Changing a minibinder against phospholipase A2

The target is a prokaryotic phospholipase A2 from Streptomycetaceae.

Target sequence: MTRVRTALPALAVAVAAALGPGAAPVSAETPLQRADRLMTMGYAEFARQPHAAPFDWETDGCTGLDVARQATFRQACVQHDFGYGNYGPSSTLRLDPTDTRRAWIDKRFYQEMRQICTDQHGSDGQCMADAETIYGGVRLLGGLRW

Starting binder sequence: QVVFSFKGLSEDSVIRKLEAAGYKLVSDFKPDDDDDLKIRSARFVDADGNEYIGLFLENEKGKRSFELFRLKEQ

Here is the predicted structure of the unmutated complex.
């Protein structure tokens, strides 16, 4: 069987080869790189993601907002909670517990809230003004939760 | 918790309205500008000693807004 090796390379792409379990997926994405990818996707795509380990997926939504603002921006709030809950100094993973990263997480939140206004509210001026107020609030007070 | 919200008022007009409603300004203004918003804040207290943060915003188009937040942990 001088050629059996050629058939095995073709099958190694799809099956467990006789050479053993060393053919694990080659995704070298670190937890930080994976979290960055999750934080840079849109709010709707984020909401469809499976809650995979090792991340903390706990969220209180938009705690501190009135009911109408919570309903409008919930998906952006959930993504923002993921940022604080995994990057921050109070989180278990502490992926990047710096003021620079917190500012980036807050800016991502602002971008997604404005995207909700565009997607779901016709870029309504009140929706945009609410996004500005919430963003200003997290810039001012978000450190208390970080 | 948002307690008051005003739009389009000057900072002086907001302070006067808050004082008339029993909220006293107790700090200087603290600027916290950012690329997209002008953010200013100041502390207020009511007659019972509860503390509040006033958030003053102005966007790039010059639209002003104000929100008063109660500091619940006090």

Every structure and every effect on binding described here is a computed prediction, not a measurement.

Problem: The binder mutant Leu55Val with Glu67Phe binds better than the starting design. Agree or disagree?

Solution: Disagree; it is predicted to bind worse. Originally, strand residue Leu55 rests against target Gly136 and Leu140, while Glu67 forms a salt bridge with target Arg69. Valine is shorter and phenylalanine uncharged, but the mutant cannot be placed reliably, so its contacts are unknown. The starting design remains the working design.

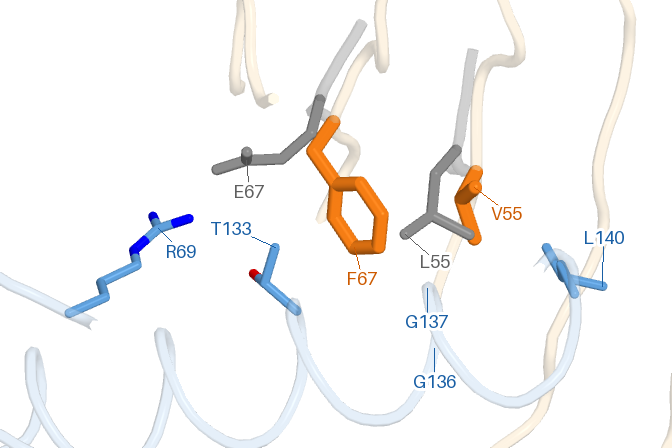
Leu55Val and Glu67Phe near target Arg69, Thr133, Gly136 and Leu140, with old side chains gray, new ones orange and target residues blue. The close-ups each come from a single predicted structure, whose polar contacts are dashed; the text counts only contacts that most of the models share.

Problem: Asp32Phe with Asp36Glu: keep, cut or indifferent?

Solution: Keep both; predicted binding improves greatly. In a binder loop, Asp32 only grazes target Arg139, whereas Phe32 lies against Arg139 and Leu140, plausibly covering greasy surface. The longer Glu36 trades a salt bridge to target Lys107 for packing against Lys107, Tyr110 and Tyr135. Binder Asp35 now pairs with Lys107, and Asp34 switches from Lys107 to Arg139.

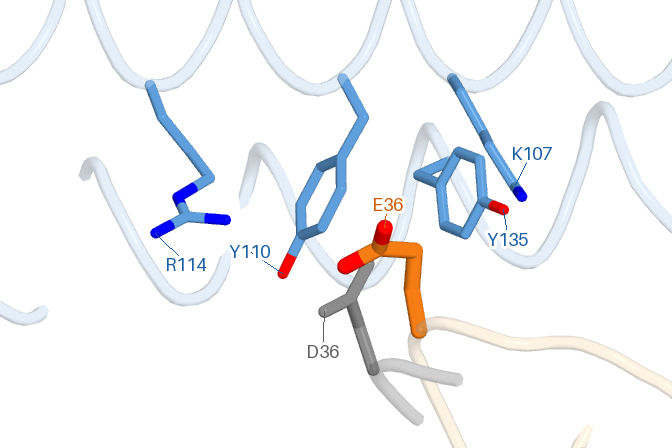
Asp36Glu among target Lys107, Tyr110, Arg114 and Tyr135.

Problem: What do Glu36Asp and Leu71Asp do to affinity?

Solution: They reduce predicted affinity and are dropped. Asp36 regains the salt bridge to target Lys107 but loses Tyr135, and binder Asp35 loses its own bridge. Asp71 gives up leucine's faint touch on target Leu141. Either change could be responsible.

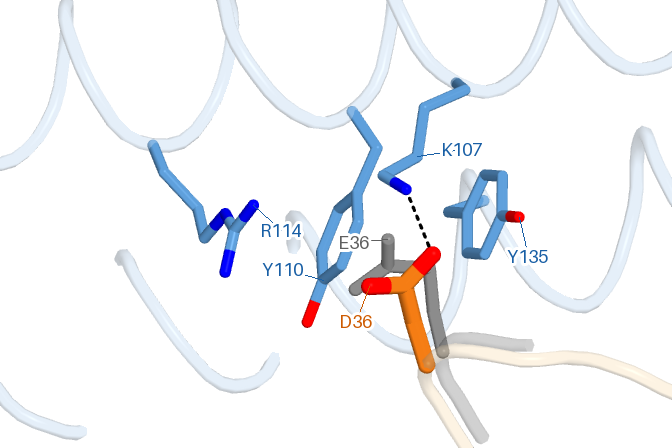
Glu36Asp among target Lys107, Tyr110, Arg114 and Tyr135.

Problem: Where does Val2Ile with Leu55Gln land relative to the working design?

Solution: Above it in predicted binding, so both carry forward. Gln55 retains leucine's packing on target Gly136 and Leu140 and adds hydrogen bonds to the backbone of Thr133 and Gly137. Glycines leave a helix backbone accessible, which may suit an amide. Position 2 stays marginal. Binder Leu57 and Phe69 gain packing on target Glu132 and Gly137 respectively, while binder Glu67 loses its salt bridge.

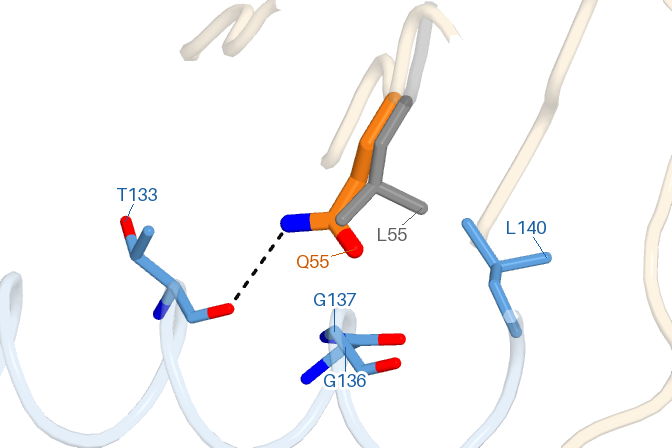
Leu55Gln beside target Thr133, Gly136, Gly137 and Leu140.

Problem: Tighter or looser binding after Lys7Gln and Glu67Thr?

Solution: Tighter, by prediction, and both stay. Gln7 loses lysine's light contact with target Gln126 and Ala129. Thr67 still sits against target Thr133, without glutamate's hydrogen bond. These contacts do not explain the gain.

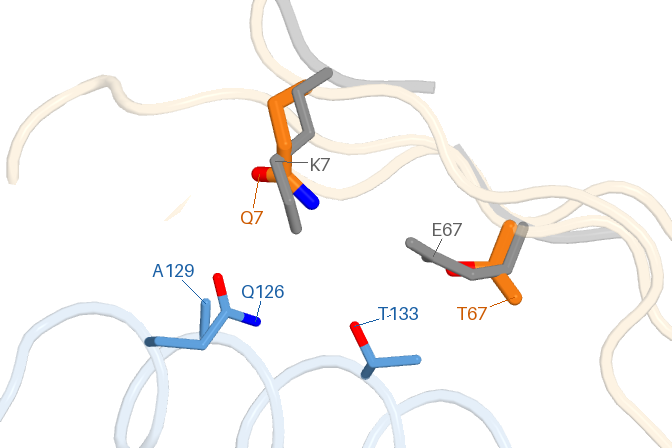
Glu67Thr and Lys7Gln near target Gln126, Ala129 and Thr133.

Problem: Asp35Glu with Leu57Thr beats the working design. Agree or disagree?

Solution: Disagree; modelled binding is worse, and neither is kept. Strand residue Leu57 leans on target Glu132, a contact the smaller threonine loses and a likely cost. Glu35 merely brushes target Lys107, while Asp35 has no stable contact at this stage.

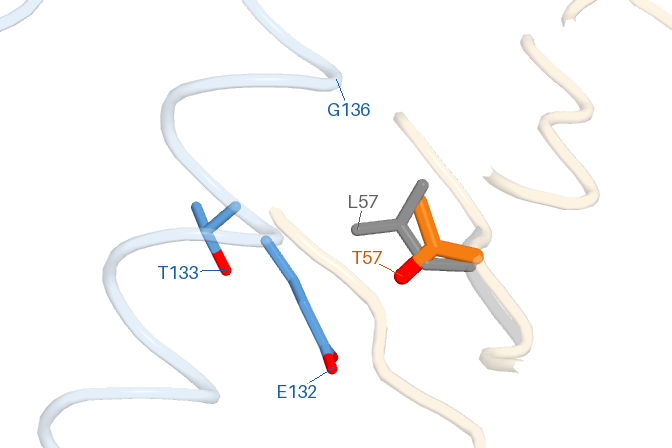
Leu57Thr near target Glu132, Thr133 and Gly136.

Problem: What is the call on Gln1Tyr with Phe32Trp?

Solution: Cut; predicted binding worsens sharply. Trp32 keeps phenylalanine's contact with target Leu140 but loses Arg139, so the larger ring may fit poorly. Tyr1 skims target Gly64, where glutamine has no lasting contact, and may share the blame.

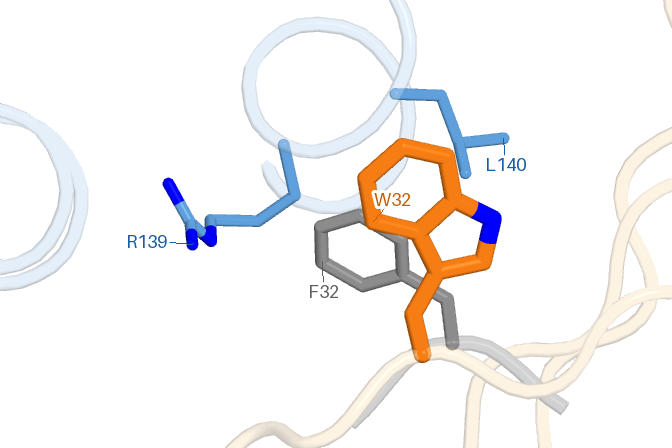
Phe32Trp beside target Arg139 and Leu140.

Problem: How do Asp34Glu and Glu36Thr affect affinity?

Solution: They lower computed affinity and are discarded. Glu34 still packs against and hydrogen bonds to target Tyr135, but loses the salt bridge to Arg139. Thr36 preserves glutamate's packing and adds hydrogen bonds to target Lys107 and Tyr135. These apparently cannot offset the lost bridge and the loop's reduced negative charge.

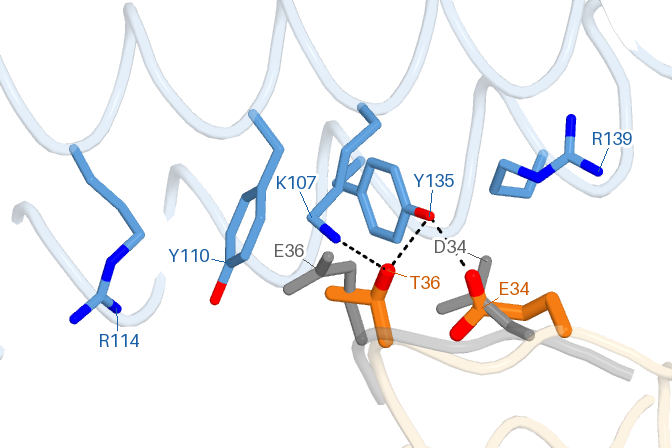
Glu36Thr and Asp34Glu near target Lys107, Tyr110, Tyr135 and Arg139.

Problem: Where does the mutant with Ile2Trp, Phe32Trp, Leu37Trp and Ser41Ile land?

Solution: Far below the working design in predicted binding, so it is set aside. Beforehand, Ile2 is peripheral, Phe32 and Ser41 meet target Leu140, and Leu37 meets target Glu132 and Tyr135. Added bulk may crowd these sites, but no dependable bound structure emerges to show it.

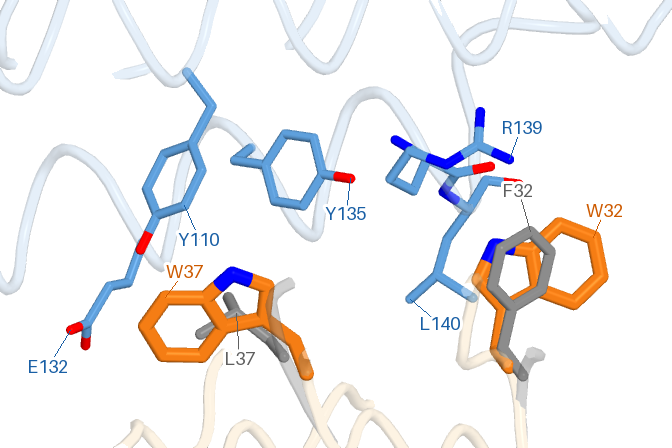
Leu37Trp and Phe32Trp, laid onto the earlier design's pose, near target Tyr110, Glu132, Tyr135, Arg139 and Leu140.

Problem: Tighter or looser after Phe32Glu, Leu57Phe, Asn59Asp and Phe69Leu?

Solution: Much looser, by prediction, and all are rejected. The mutant's placement is uncertain. Asp59 would put negative charge where asparagine hydrogen bonds to target Glu132, and Glu32 would replace a ring beside target Leu140 with a charge. The other changes resize side chains that meet target Glu132, Gly137 and Leu141. No single cause is isolated.

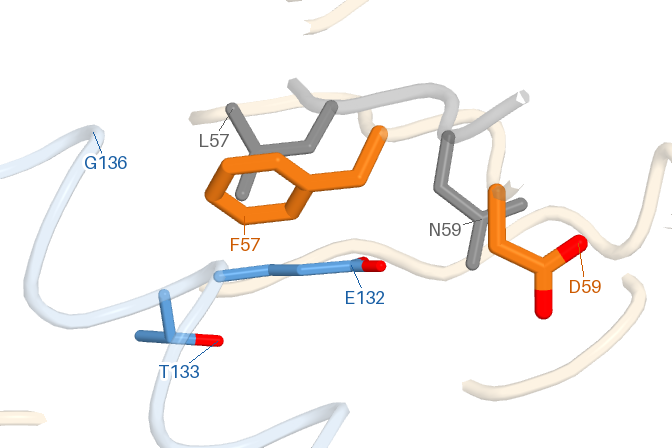
Leu57Phe and Asn59Asp near target Glu132, Thr133 and Gly136.

Problem: Gln1Met, Glu11Gln, Ser27Thr and Phe56Leu together make a better binder. Agree or disagree?

Solution: Agree; predicted binding improves, and all four join the working design. Met1 gains a glancing contact with target Gly64, while the other positions have no consistent target contact before or after. The contacts leave the improvement unexplained.

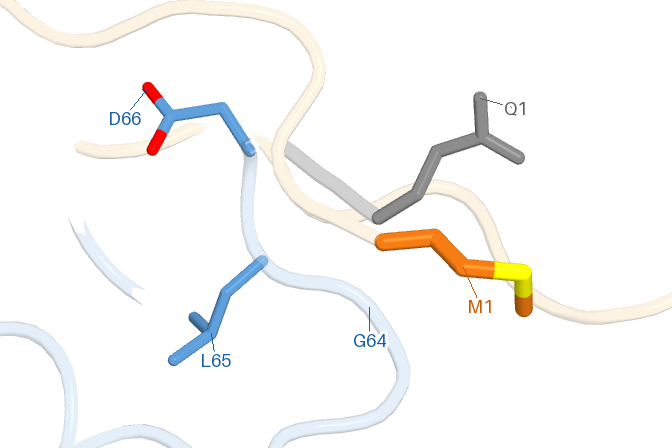
Gln1Met near target Gly64, Leu65 and Asp66.

Problem: Keep or cut Ile2Val, Lys30Arg, Asp35Pro and Ile39Leu?

Solution: Cut; modelled binding is far worse. Val2 loses a backbone hydrogen bond with target Gly64. Pro35 removes the salt bridge that Asp35 now makes with target Lys107, and may distort the loop. Leu39 holds target Leu140 but loses Arg139. Position 30 stays clear of the target. Several losses may add up.

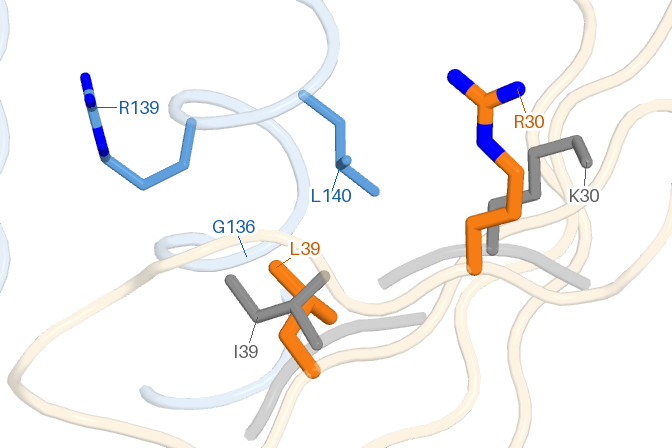
Ile39Leu and Lys30Arg, with target Gly136, Arg139 and Leu140.

Problem: What happens to affinity with Gln55Leu and Phe69Val?

Solution: Predicted affinity falls, so neither stays. Leu55 cannot make glutamine's hydrogen bonds and retains only target Gly136. Val69 loses target Gly137 and scarcely reaches Leu141. Binder Ile39 and Ile53 also lose packing, and Leu57 shifts from target Glu132 to Gly136, suggesting a less snug sheet.

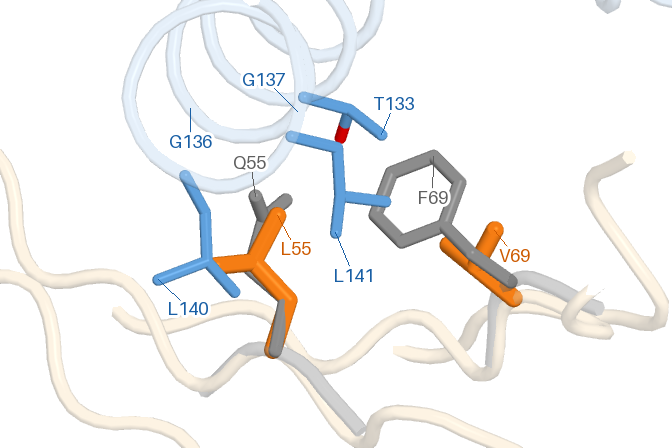
Gln55Leu and Phe69Val beside target Thr133, Gly136, Gly137, Leu140 and Leu141.

Problem: Where does Leu37Val with Ala47Lys land?

Solution: Below the working design in computed binding, and it is dropped. The shorter Val37 keeps target Tyr135 but exchanges Glu132 for Tyr110. Neither residue at position 47 engages the target, making valine the likelier cause.

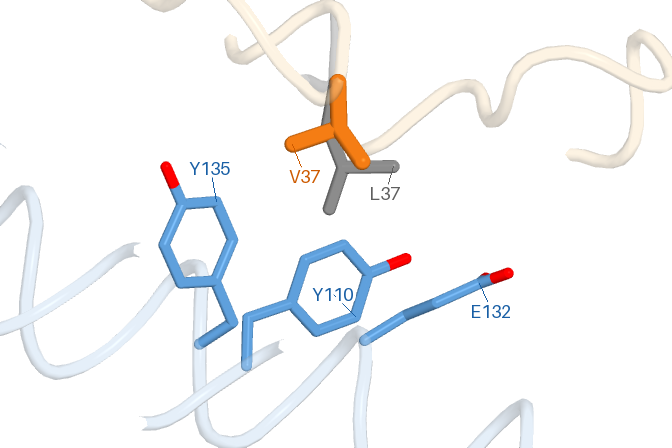
Leu37Val among target Tyr110, Glu132 and Tyr135.

Problem: Tighter or looser after Phe4Leu and Asp35Glu?

Solution: Neither, really; predicted binding is about equal, and the working design stands. Glu35 preserves the salt bridge to target Lys107, and position 4 has no firm target contact either way.

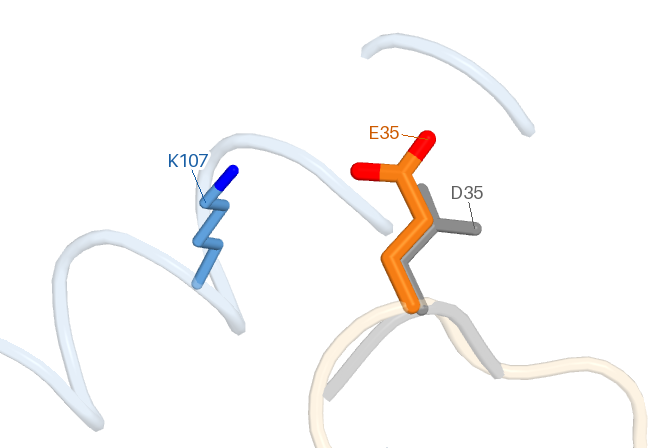
Asp35Glu beside target Lys107.

Problem: Asp35Glu with Leu37Val improves on the working design. Agree or disagree?

Solution: Disagree; it is predicted to bind worse and is not kept. Val37 again swaps target Glu132 for Tyr110, and Glu35's bridge to target Lys107 fades to a light touch. Both Val37 mutants fare worse, whereas Glu35 is tolerated alongside Phe4Leu, which points toward valine.

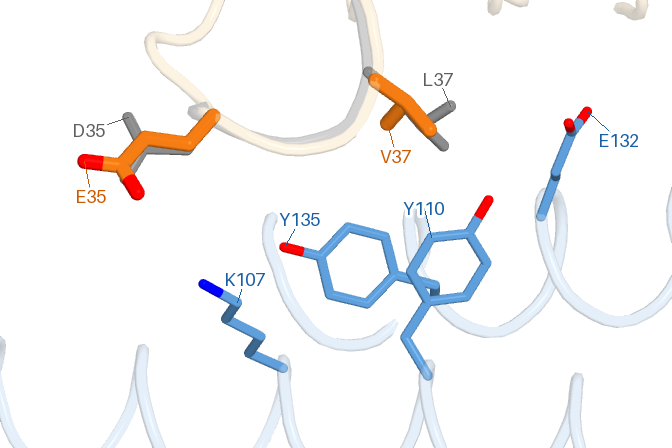
Leu37Val and Asp35Glu near target Lys107, Tyr110, Glu132 and Tyr135.

The best design overall carries Gln1Met, Val2Ile, Lys7Gln, Glu11Gln, Ser27Thr, Asp32Phe, Asp36Glu, Leu55Gln, Phe56Leu and Glu67Thr. It has a confidently modelled interface and is predicted to bind far better than the starting design.

Final binder sequence: MIVFSFQGLSQDSVIRKLEAAGYKLVTDFKPFDDDELKIRSARFVDADGNEYIGQLLENEKGKRSFTLFRLKEQ

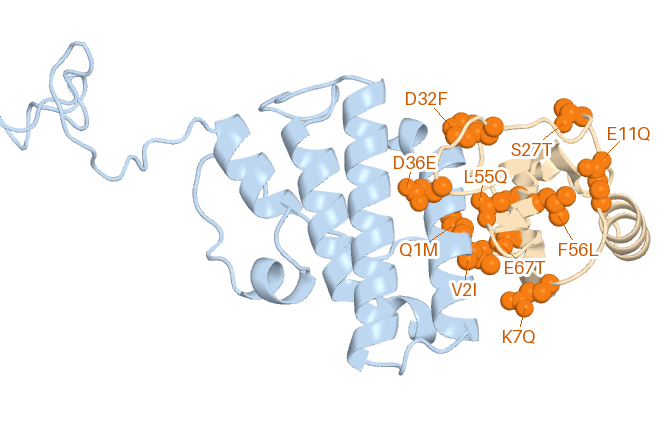
The final complex, with the target pale blue, the binder pale orange and side chains that differ from the start as orange spheres.

Because every mutant combines changes, preferences at single positions are inferences. The predictions favor an acidic binder loop facing target Lys107, Tyr110, Tyr135 and Arg139, with Asp34 and Asp35 making salt bridges and Glu36 supplying reach for packing. They favor hydrophobic cover for target Arg139, Leu140 and Leu141 from binder Phe32, Ile39, Ile53 and Phe69. Along the same target helix, they favor binder Gln55 bonding to the backbone, a compact Thr67 against target Thr133, and Leu37, Leu57 and a neutral Asn59 around target Glu132.

The predictions argue against tryptophan or an acid at binder position 32, proline at 35, smaller side chains at 37, 57 and 69, negative charge at 59, and piling bulky residues onto the interface.